# Reading an antibody interface on the LeuA allosteric domain, one replacement at a time

The surface that this antibody covers is mostly greasy: neighbouring helices present phenylalanines and leucines, and a short loop beside them adds a proline. A few polar groups sit around the edge. The target is the allosteric (dimerisation) domain of 2-isopropylmalate synthase LeuA from Pseudomonas, an enzyme of leucine biosynthesis. Structures and outcomes here are all computed, not measured: each effect is read from how a structure prediction model scores the interface.

Target sequence: MHVDGETQHWRGKGKGALEALVAGLPVAVEIMDYNEHAIGSGTTAKAAAYIELRVNGDRAVHGVGIDETITTASFRALFSALNRSLSQAQAKAA

Starting antibody, VH and VL: VH: QVQLQQPGADLVRPGVSVKLSCKASGYDFGLHFMNWVKQRPGQGLEWIGMILPLIDWKRLSQKFKDKATLTVDKSSSTAYMQLSSPTSEDSAVYYCARPAPGGPALAYWGQGTLVTVSA VL: DIVLTQSPASLTVSLGQRATISCRASKSSIGSKDNYFEWYQQKPGQPPKLLIYRVSNLASGIPARFSGSGSRTDFTLTINPVEADDVATYYCQQLDFSSFTFGGGTKLEIK

A model of the two together, with the target as the first chain:
Amino acid sequence: MHVDGETQHWRGKGKGALEALVAGLPVAVEIMDYNEHAIGSGTTAKAAAYIELRVNGDRAVHGVGIDETITTASFRALFSALNRSLSQAQAKAA
Amino acid sequence: QVQLQQPGADLVRPGVSVKLSCKASGYDFGLHFMNWVKQRPGQGLEWIGMILPLIDWKRLSQKFKDKATLTVDKSSSTAYMQLSSPTSEDSAVYYCARPAPGGPALAYWGQGTLVTVSA
Amino acid sequence: DIVLTQSPASLTVSLGQRATISCRASKSSIGSKDNYFEWYQQKPGQPPKLLIYRVSNLASGIPARFSGSGSRTDFTLTINPVEADDVATYYCQQLDFSSFTFGGGTKLEIK
């Protein structure tokens, strides 16, 4: 199972694992944009990942993740955005 | 091949917390949700919650948010579910389960641990 | 929370006949995607076994005599023809990011 719509809306080393994870979520997640870069230099550099996504076609939200590995950084970015989307849905329903 | 190993039984005294284990193998433990499901004898299935081991992201059903705690030990590829303050209502089989690739449907199941809360 | 009501609770059919099991959701939810509806088979002493995912797709190794259909709030599992190995309890599940809900189960017996 794959993210609907946009096969090219994200890039990076975490792409395969992130794609598989998103496909396993029981919500429609559309990744609108994905960016990554290193923070710092040398052996202490960390990866930062930035994701813009929509959940169920709602307003797009952004997420940021930082970790020593890009896979973990991208997962943190994804769930940062998902948490924001869920908070917006709860506030809207209230 | 994906395998989820659970102990067959656990005898528990009322009020004494118990921690159930699920040892995973055959896949990258961090990258897939681990789900927990309760089934009382002769009853249906109840979803307890799920955890994504890589980032320790958790979601629990409302019914279990004050009863169950989900944790993982990534170094041993083991997921845990702790039951707080067990009562006879907690006597059940508890399954761990993992989704199929590419979807949320639970394709891989442990054999379940029968928890019996003695009086 | 979404409630799934399965009917009937118990079903007795003859070998070779068609069995039809219904599952009705209390509401449809955008958060659950209409496509994330599953069926499971469970025999005594065993964990549940995935039969159908995303409404109508057969899981690996499941014979074609099992089929699923439905949309929105009404879903059906069909077993045709019923064989002796099909004696089990069947559960529907709707997946919603806020909750994962199982139906109450339907016990299939052969007379």

Residues are numbered sequentially along each chain, not by an antibody scheme. On the target, F75, R76, F79, L82, N83 and L86 lie in helices, as do L21 and T71, while L25, P26, V27, A28 and N56 lie in loops.

In the starting model, VH covers the helices. L31 and F33 in CDR-H1 and L52, L54, I55 and W57 in CDR-H2 gather around target F75 and F79, and W57 also hydrogen-bonds to target N83. VL covers the loop: Y36 in CDR-L1 and F97 and F100 in CDR-L3 all meet target P26. This antibody is the first lead, and each variant is compared with the lead of the moment.

## 1. VH L54F

L54 is in CDR-H2, where it rests against target T71, T72 and F75. The replacement swaps a branched aliphatic side chain for a larger, aromatic one.

By the model, this variant is less likely to bind, so the starting antibody stays the current lead. F54 keeps all three contacts, but two neighbours lose one each: VH F33 no longer reaches target L21, and VH L52 no longer reaches F75. A likely reason is that the bulkier ring disturbs the packing around it.

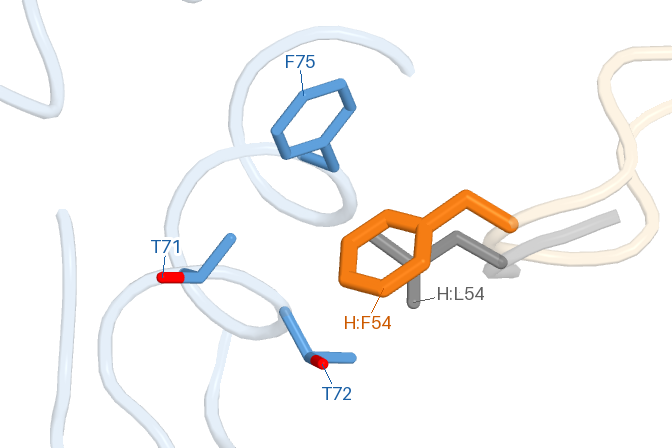
Close-up of VH L54F, with the old side chain gray, the new one orange and target residues T71, T72 and F75 blue. Dashes in these pictures mark polar contacts in a single prediction; only those that persist from model to model count as bonds in the text.

## 2. VH I55E with VL D96W

I55, also in CDR-H2, lies against target F75, R76 and F79. The second replacement is in CDR-L3, where D96 only grazes target P26.

The predicted effect is strongly negative, and the lead is unchanged. The model no longer places the antibody with confidence, so there are no new contacts to interpret. Glutamate brings a negative charge to a spot lined by two phenylalanines, which probably hurts even with R76 nearby. Still, the two replacements came together, and D96W may share the blame.

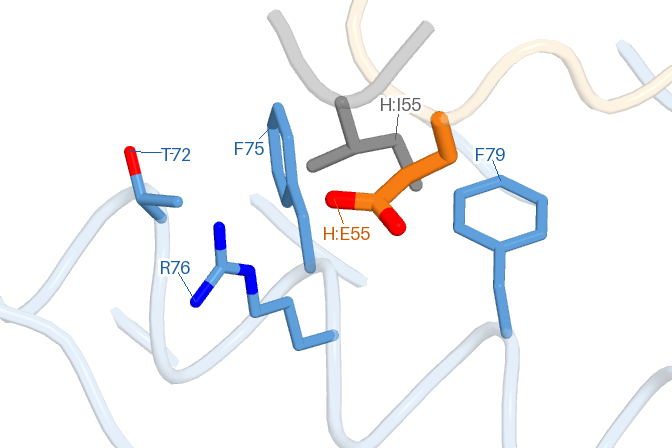
Close-up of VH I55E beside target residues T72, F75, R76 and F79.

## 3. VH P101V with VL K33R

Neither old residue, P101 in CDR-H3 or K33 in CDR-L1, holds a lasting contact with the target.

Predicted affinity is essentially unchanged, and the lead stays in place. V101 still finds no partner, whereas R33 now lies against target A28. One added contact with a small alanine may simply be too little to matter.

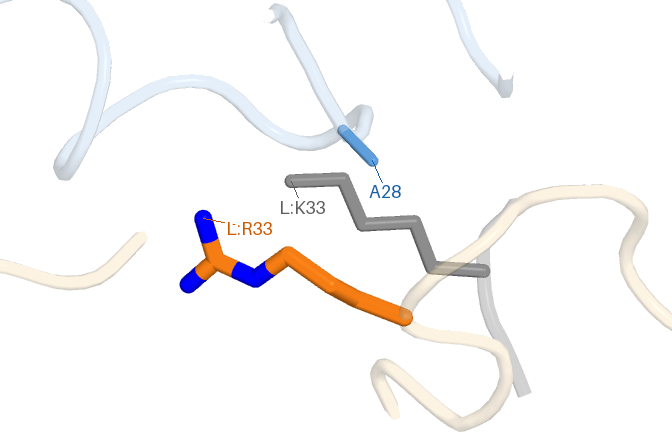
Close-up of VL K33R beside target A28, with the old antibody laid onto the new pose.

## 4. VL R54Q

R54 is in CDR-L2 and has no stable partner on the target. Glutamine removes its positive charge but stays polar.

The model sees no real difference, and the lead is kept. Q54 makes no stable contact either, which fits a position at the margin of the interface.

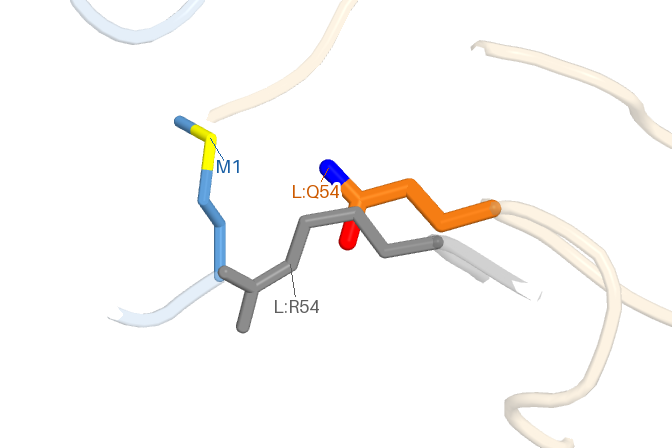
Close-up of VL R54Q, with target M1 the only target residue drawn.

## 5. VL K33R

This variant tests the CDR-L1 replacement from variant 3 by itself. In the current lead, K33 still has no settled contact with the target.

Again the predicted effect is neutral, and the lead does not change. This time R33 does not settle against A28, so that earlier contact is not a dependable one. Both side chains are long and positively charged, which may be why the model treats them alike.

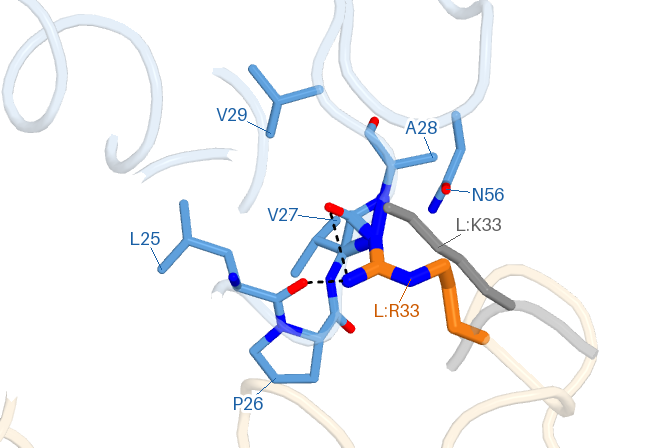
Close-up of VL K33R near target residues L25, P26, V27, A28, V29 and N56.

## 6. VL R54L

Here the same CDR-L2 arginine, without a target partner, becomes a leucine.

The result is a predicted loss, and the lead stays as it was. L54 touches nothing on the target, so the contacts do not explain the drop. Since the neutral but polar glutamine was tolerated here, loss of charge alone is a poor explanation; a greasy side chain without a greasy partner is a possible one.

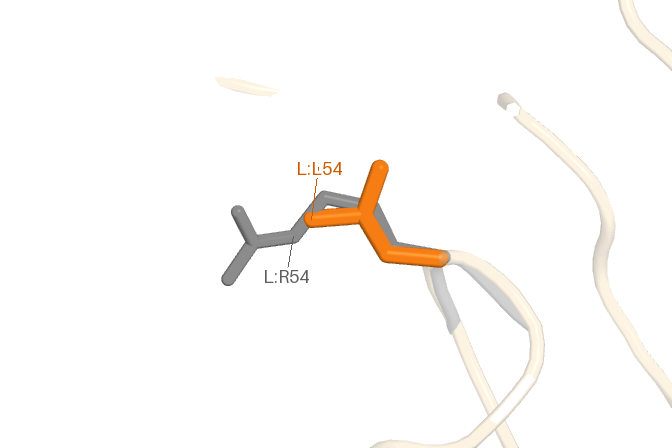
Close-up of VL R54L with the old antibody laid onto the new pose, where no target residue is close enough to be drawn.

## 7. VL Y36I

Y36 in CDR-L1 leans on target P26. Isoleucine gives up both the ring and the hydroxyl.

Predicted affinity stays level, and the lead is retained. I36 keeps the contact with P26, which suggests that a hydrophobic side chain is enough here and an aromatic one is not required.

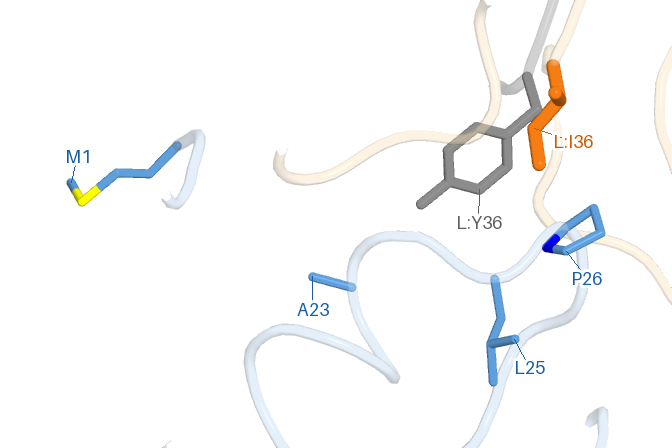
Close-up of VL Y36I near target residues M1, A23, L25 and P26.

## 8. VH L31Y with VH A105E

L31 in CDR-H1 touches target F75 alone. A105 in CDR-H3 has no firm contact with the target.

By the model, this variant is more likely to bind, and it becomes the current lead. Y31 keeps F75 and adds target A17 and T71, while E105 remains without a partner. Elsewhere, the backbone of VL G31 gains a hydrogen bond to target N56. The larger aromatic side chain plausibly helps by covering more of the helical surface, but the pair was never separated, so a contribution from A105E cannot be excluded.

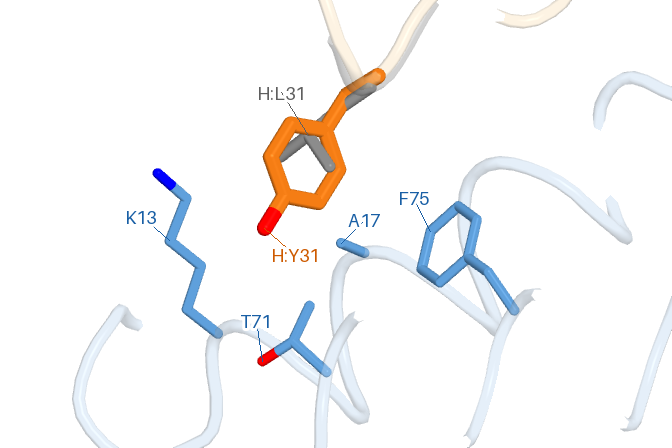
Close-up of VH L31Y beside target residues K13, A17, T71 and F75.

## 9. VH L54Q

The CDR-H2 position of variant 1 returns, now in the new lead, where L54 meets target T72 and F75. The replacement is polar and close to leucine in size.

There is no predicted gain or loss to speak of, and the lead holds. Q54 keeps both contacts and adds a hydrogen bond to T72. That bond may offset the cost of putting a polar group beside a phenylalanine.

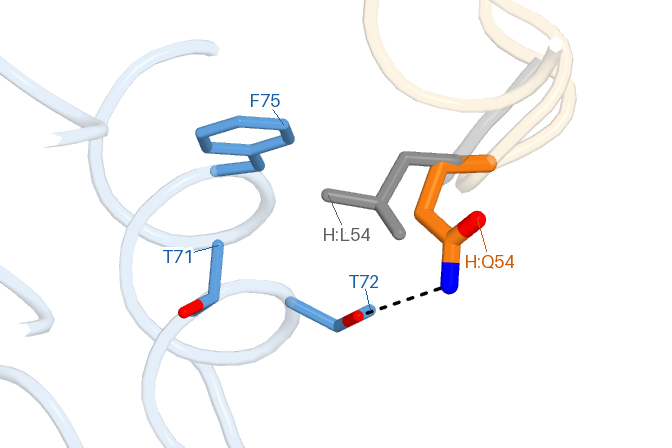
Close-up of VH L54Q beside target residues T71, T72 and F75.

## 10. VL F97G

F97 in CDR-L3 is a large hydrophobic contact, lying against target P26, V27, L82 and L86. Glycine removes the side chain altogether.

The predicted effect is positive, and this variant takes over as the current lead. The antibody shifts on the target. The backbone of G97 now hydrogen-bonds to the backbone of P26 and also to N56, while VH F33 and M50 gain contacts with L25. There are losses too: VL Y36 and VH P104 leave P26, and VL G31 gives up its bond to N56. Glycine's small size probably lets the loop backbone come close to the target.

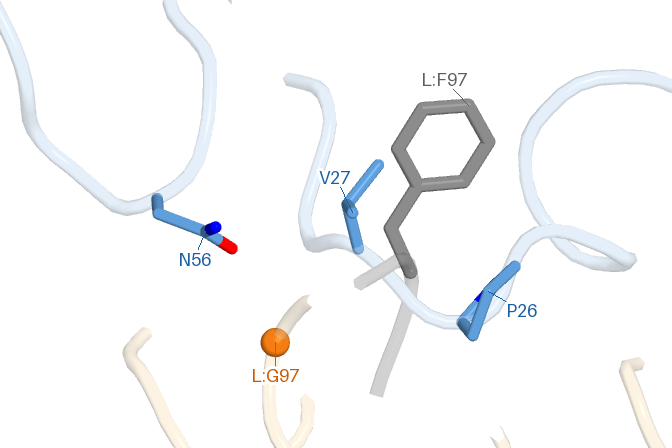
Close-up of VL F97G beside target residues P26, V27 and N56, with the old antibody laid onto the new pose.

## 11. VH I55T with VH P104F

I55 still sits against target F75, R76 and F79. P104 in CDR-H3 now rests on target G24.

A large predicted loss follows, and the lead is not replaced. As in variant 2, the model has no trustworthy placement for the antibody. Threonine is smaller and more polar than isoleucine, so it should fill a greasy spot less well. P104F could also be responsible, and this variant cannot tell the two apart.

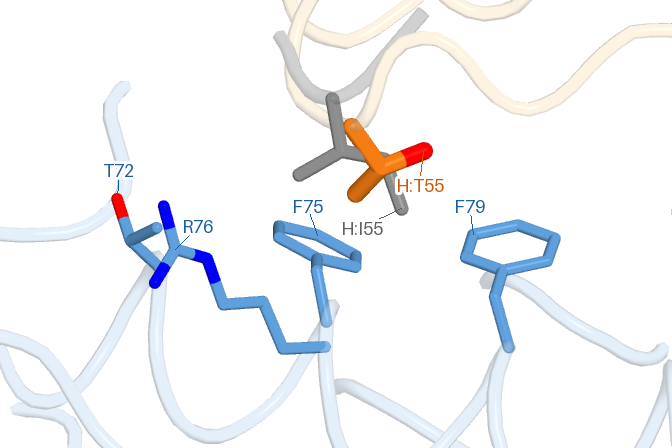
Close-up of VH I55T beside target residues T72, F75, R76 and F79.

## 12. VL S98F

S98 is next to G97 in CDR-L3 and makes only slight contact with target P26 and V27. Phenylalanine puts a large aromatic side chain there.

Predicted affinity is higher, and this variant becomes the current lead. F98 packs against L25, P26, V27, L82 and L86, and the antibody shifts again. VL G31 recovers its backbone bond to N56, and the backbone of VL K33 now bonds to that of P26. In exchange, VH M50 leaves L25 and P26. The likely reason is that a large hydrophobic side chain suits this greasy part of the target.

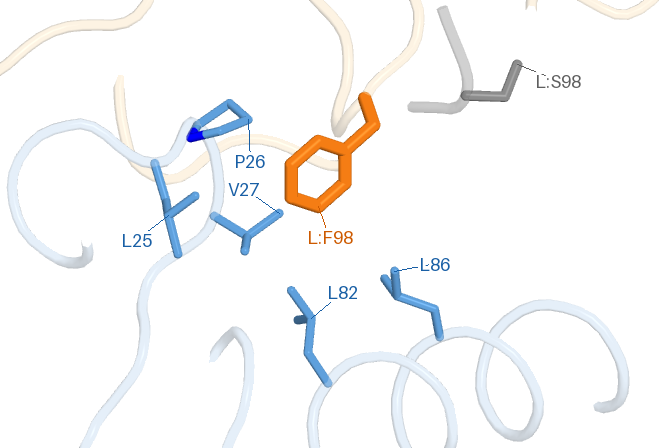
Close-up of VL S98F beside target residues L25, P26, V27, L82 and L86, with the old antibody laid onto the new pose.

## 13. VH G103R with VL Y36F

G103 in CDR-H3 comes only lightly against target G24. Y36 is back on P26, and its replacement removes just the hydroxyl.

The model rates this variant level with the lead, which therefore stays. R103 touches G24 as lightly as before, F36 keeps P26, and VH P104 picks up P26 as well. As with isoleucine in variant 7, the contact with P26 seems not to need the tyrosine hydroxyl.

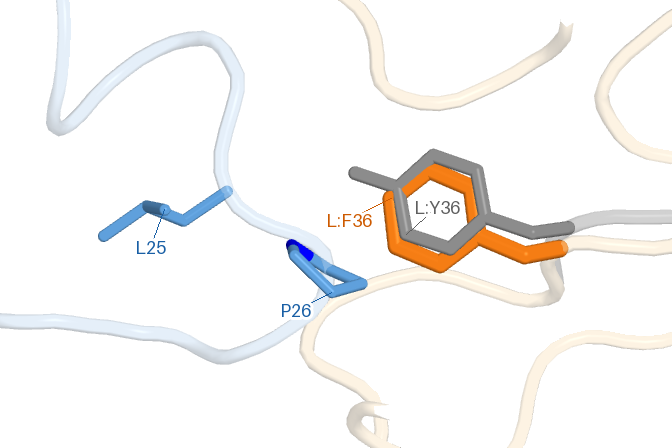
Close-up of VL Y36F beside target residues L25 and P26.

## 14. VH L52Y with VL G97I

L52 in CDR-H2 packs among target L21, F75 and F79. G97 in CDR-L3 now has only light contact with P26 and V27.

No meaningful change is predicted, and the lead remains. Y52 keeps all three of the old contacts, and I97 settles on V27, while VH W57 loses L82. The small gains and losses may cancel, though an effect of one replacement could be hiding an opposite effect of the other.

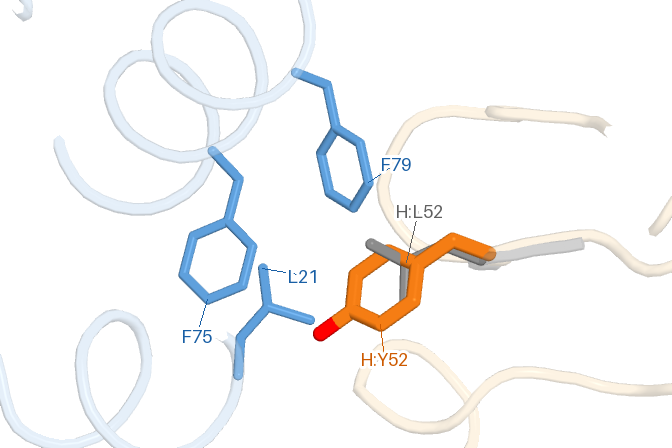
Close-up of VH L52Y beside target residues L21, F75 and F79.

## 15. VH W57T with VL K33V

W57 in CDR-H2 packs on target F79, L82 and N83 and hydrogen-bonds to N83. K33 has become busy since variant 5: its side chain hydrogen-bonds to the backbone of V22, A23 and L25, its own backbone bonds to that of P26, and it lies against V27 and A28.

This variant is far less likely to bind, by the model, and the lead stands. T57 keeps only F79, and V33 does little more than brush A28 and N56. VH R59 gains a hydrogen bond to N83, which does not make up the difference. Both replacements are smaller and remove side-chain hydrogen bonds, a plausible cause of the drop, but how much each one costs is unknown.

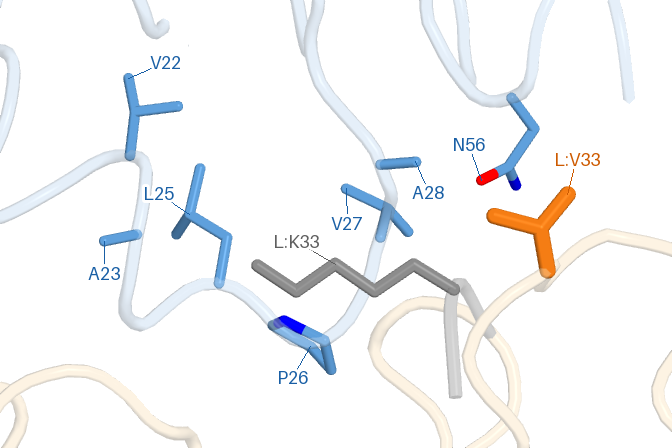
Close-up of VL K33V beside target residues V22, A23, L25, P26, V27, A28 and N56.

## The best design

The best design is the lead set by variant 12. It carries L31Y and A105E in VH and F97G and S98F in VL, and its predicted affinity is far higher than that of the starting antibody.

Best design, VH and VL: VH: QVQLQQPGADLVRPGVSVKLSCKASGYDFGYHFMNWVKQRPGQGLEWIGMILPLIDWKRLSQKFKDKATLTVDKSSSTAYMQLSSPTSEDSAVYYCARPAPGGPELAYWGQGTLVTVSA VL: DIVLTQSPASLTVSLGQRATISCRASKSSIGSKDNYFEWYQQKPGQPPKLLIYRVSNLASGIPARFSGSGSRTDFTLTINPVEADDVATYYCQQLDGFSFTFGGGTKLEIK

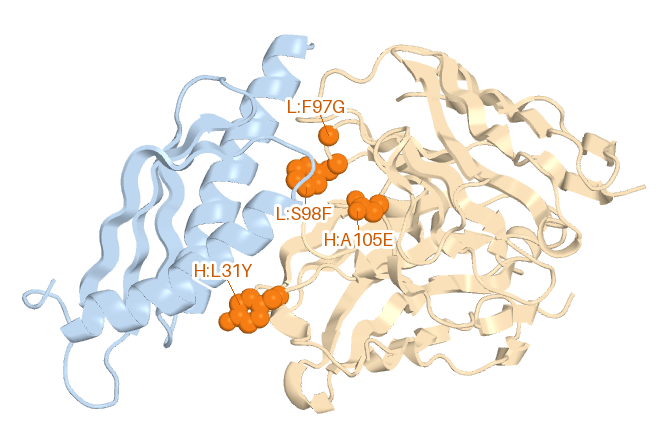
The whole complex, with the target pale blue, the antibody pale orange and the side chains that differ from the start shown as orange spheres.

## What this target wants from a binder

The predictions favor a hydrophobic VH face against target F75 and F79. At VH 55, isoleucine is the safest choice: glutamate and threonine both came with large predicted losses, though each had a companion replacement. VH 54 accepts leucine or glutamine, but the bulkier phenylalanine does worse. VH 52 appears to take leucine or tyrosine. Tyrosine at VH 31 is favored for its wider reach, with the caveat that A105E came along.

Around target P26, the predictions favor glycine at VL 97 followed by phenylalanine at VL 98, each supported by a variant of its own. VL 36 needs only something hydrophobic, since tyrosine and isoleucine score alike and phenylalanine seems to as well.

At the polar edge, tryptophan at VH 57 and lysine at VL 33 look worth keeping for their hydrogen bonds, although they were only weakened together. Arginine at VL 33 was neutral before the lysine had made its bonds, so its value in the best design is untested.

What to avoid, then, is charge or lost bulk against the phenylalanines, extra bulk at VH 54, and a greasy side chain at VL 54, where arginine and glutamine are both tolerated. Whether any of these antibodies truly binds remains a question for experiment.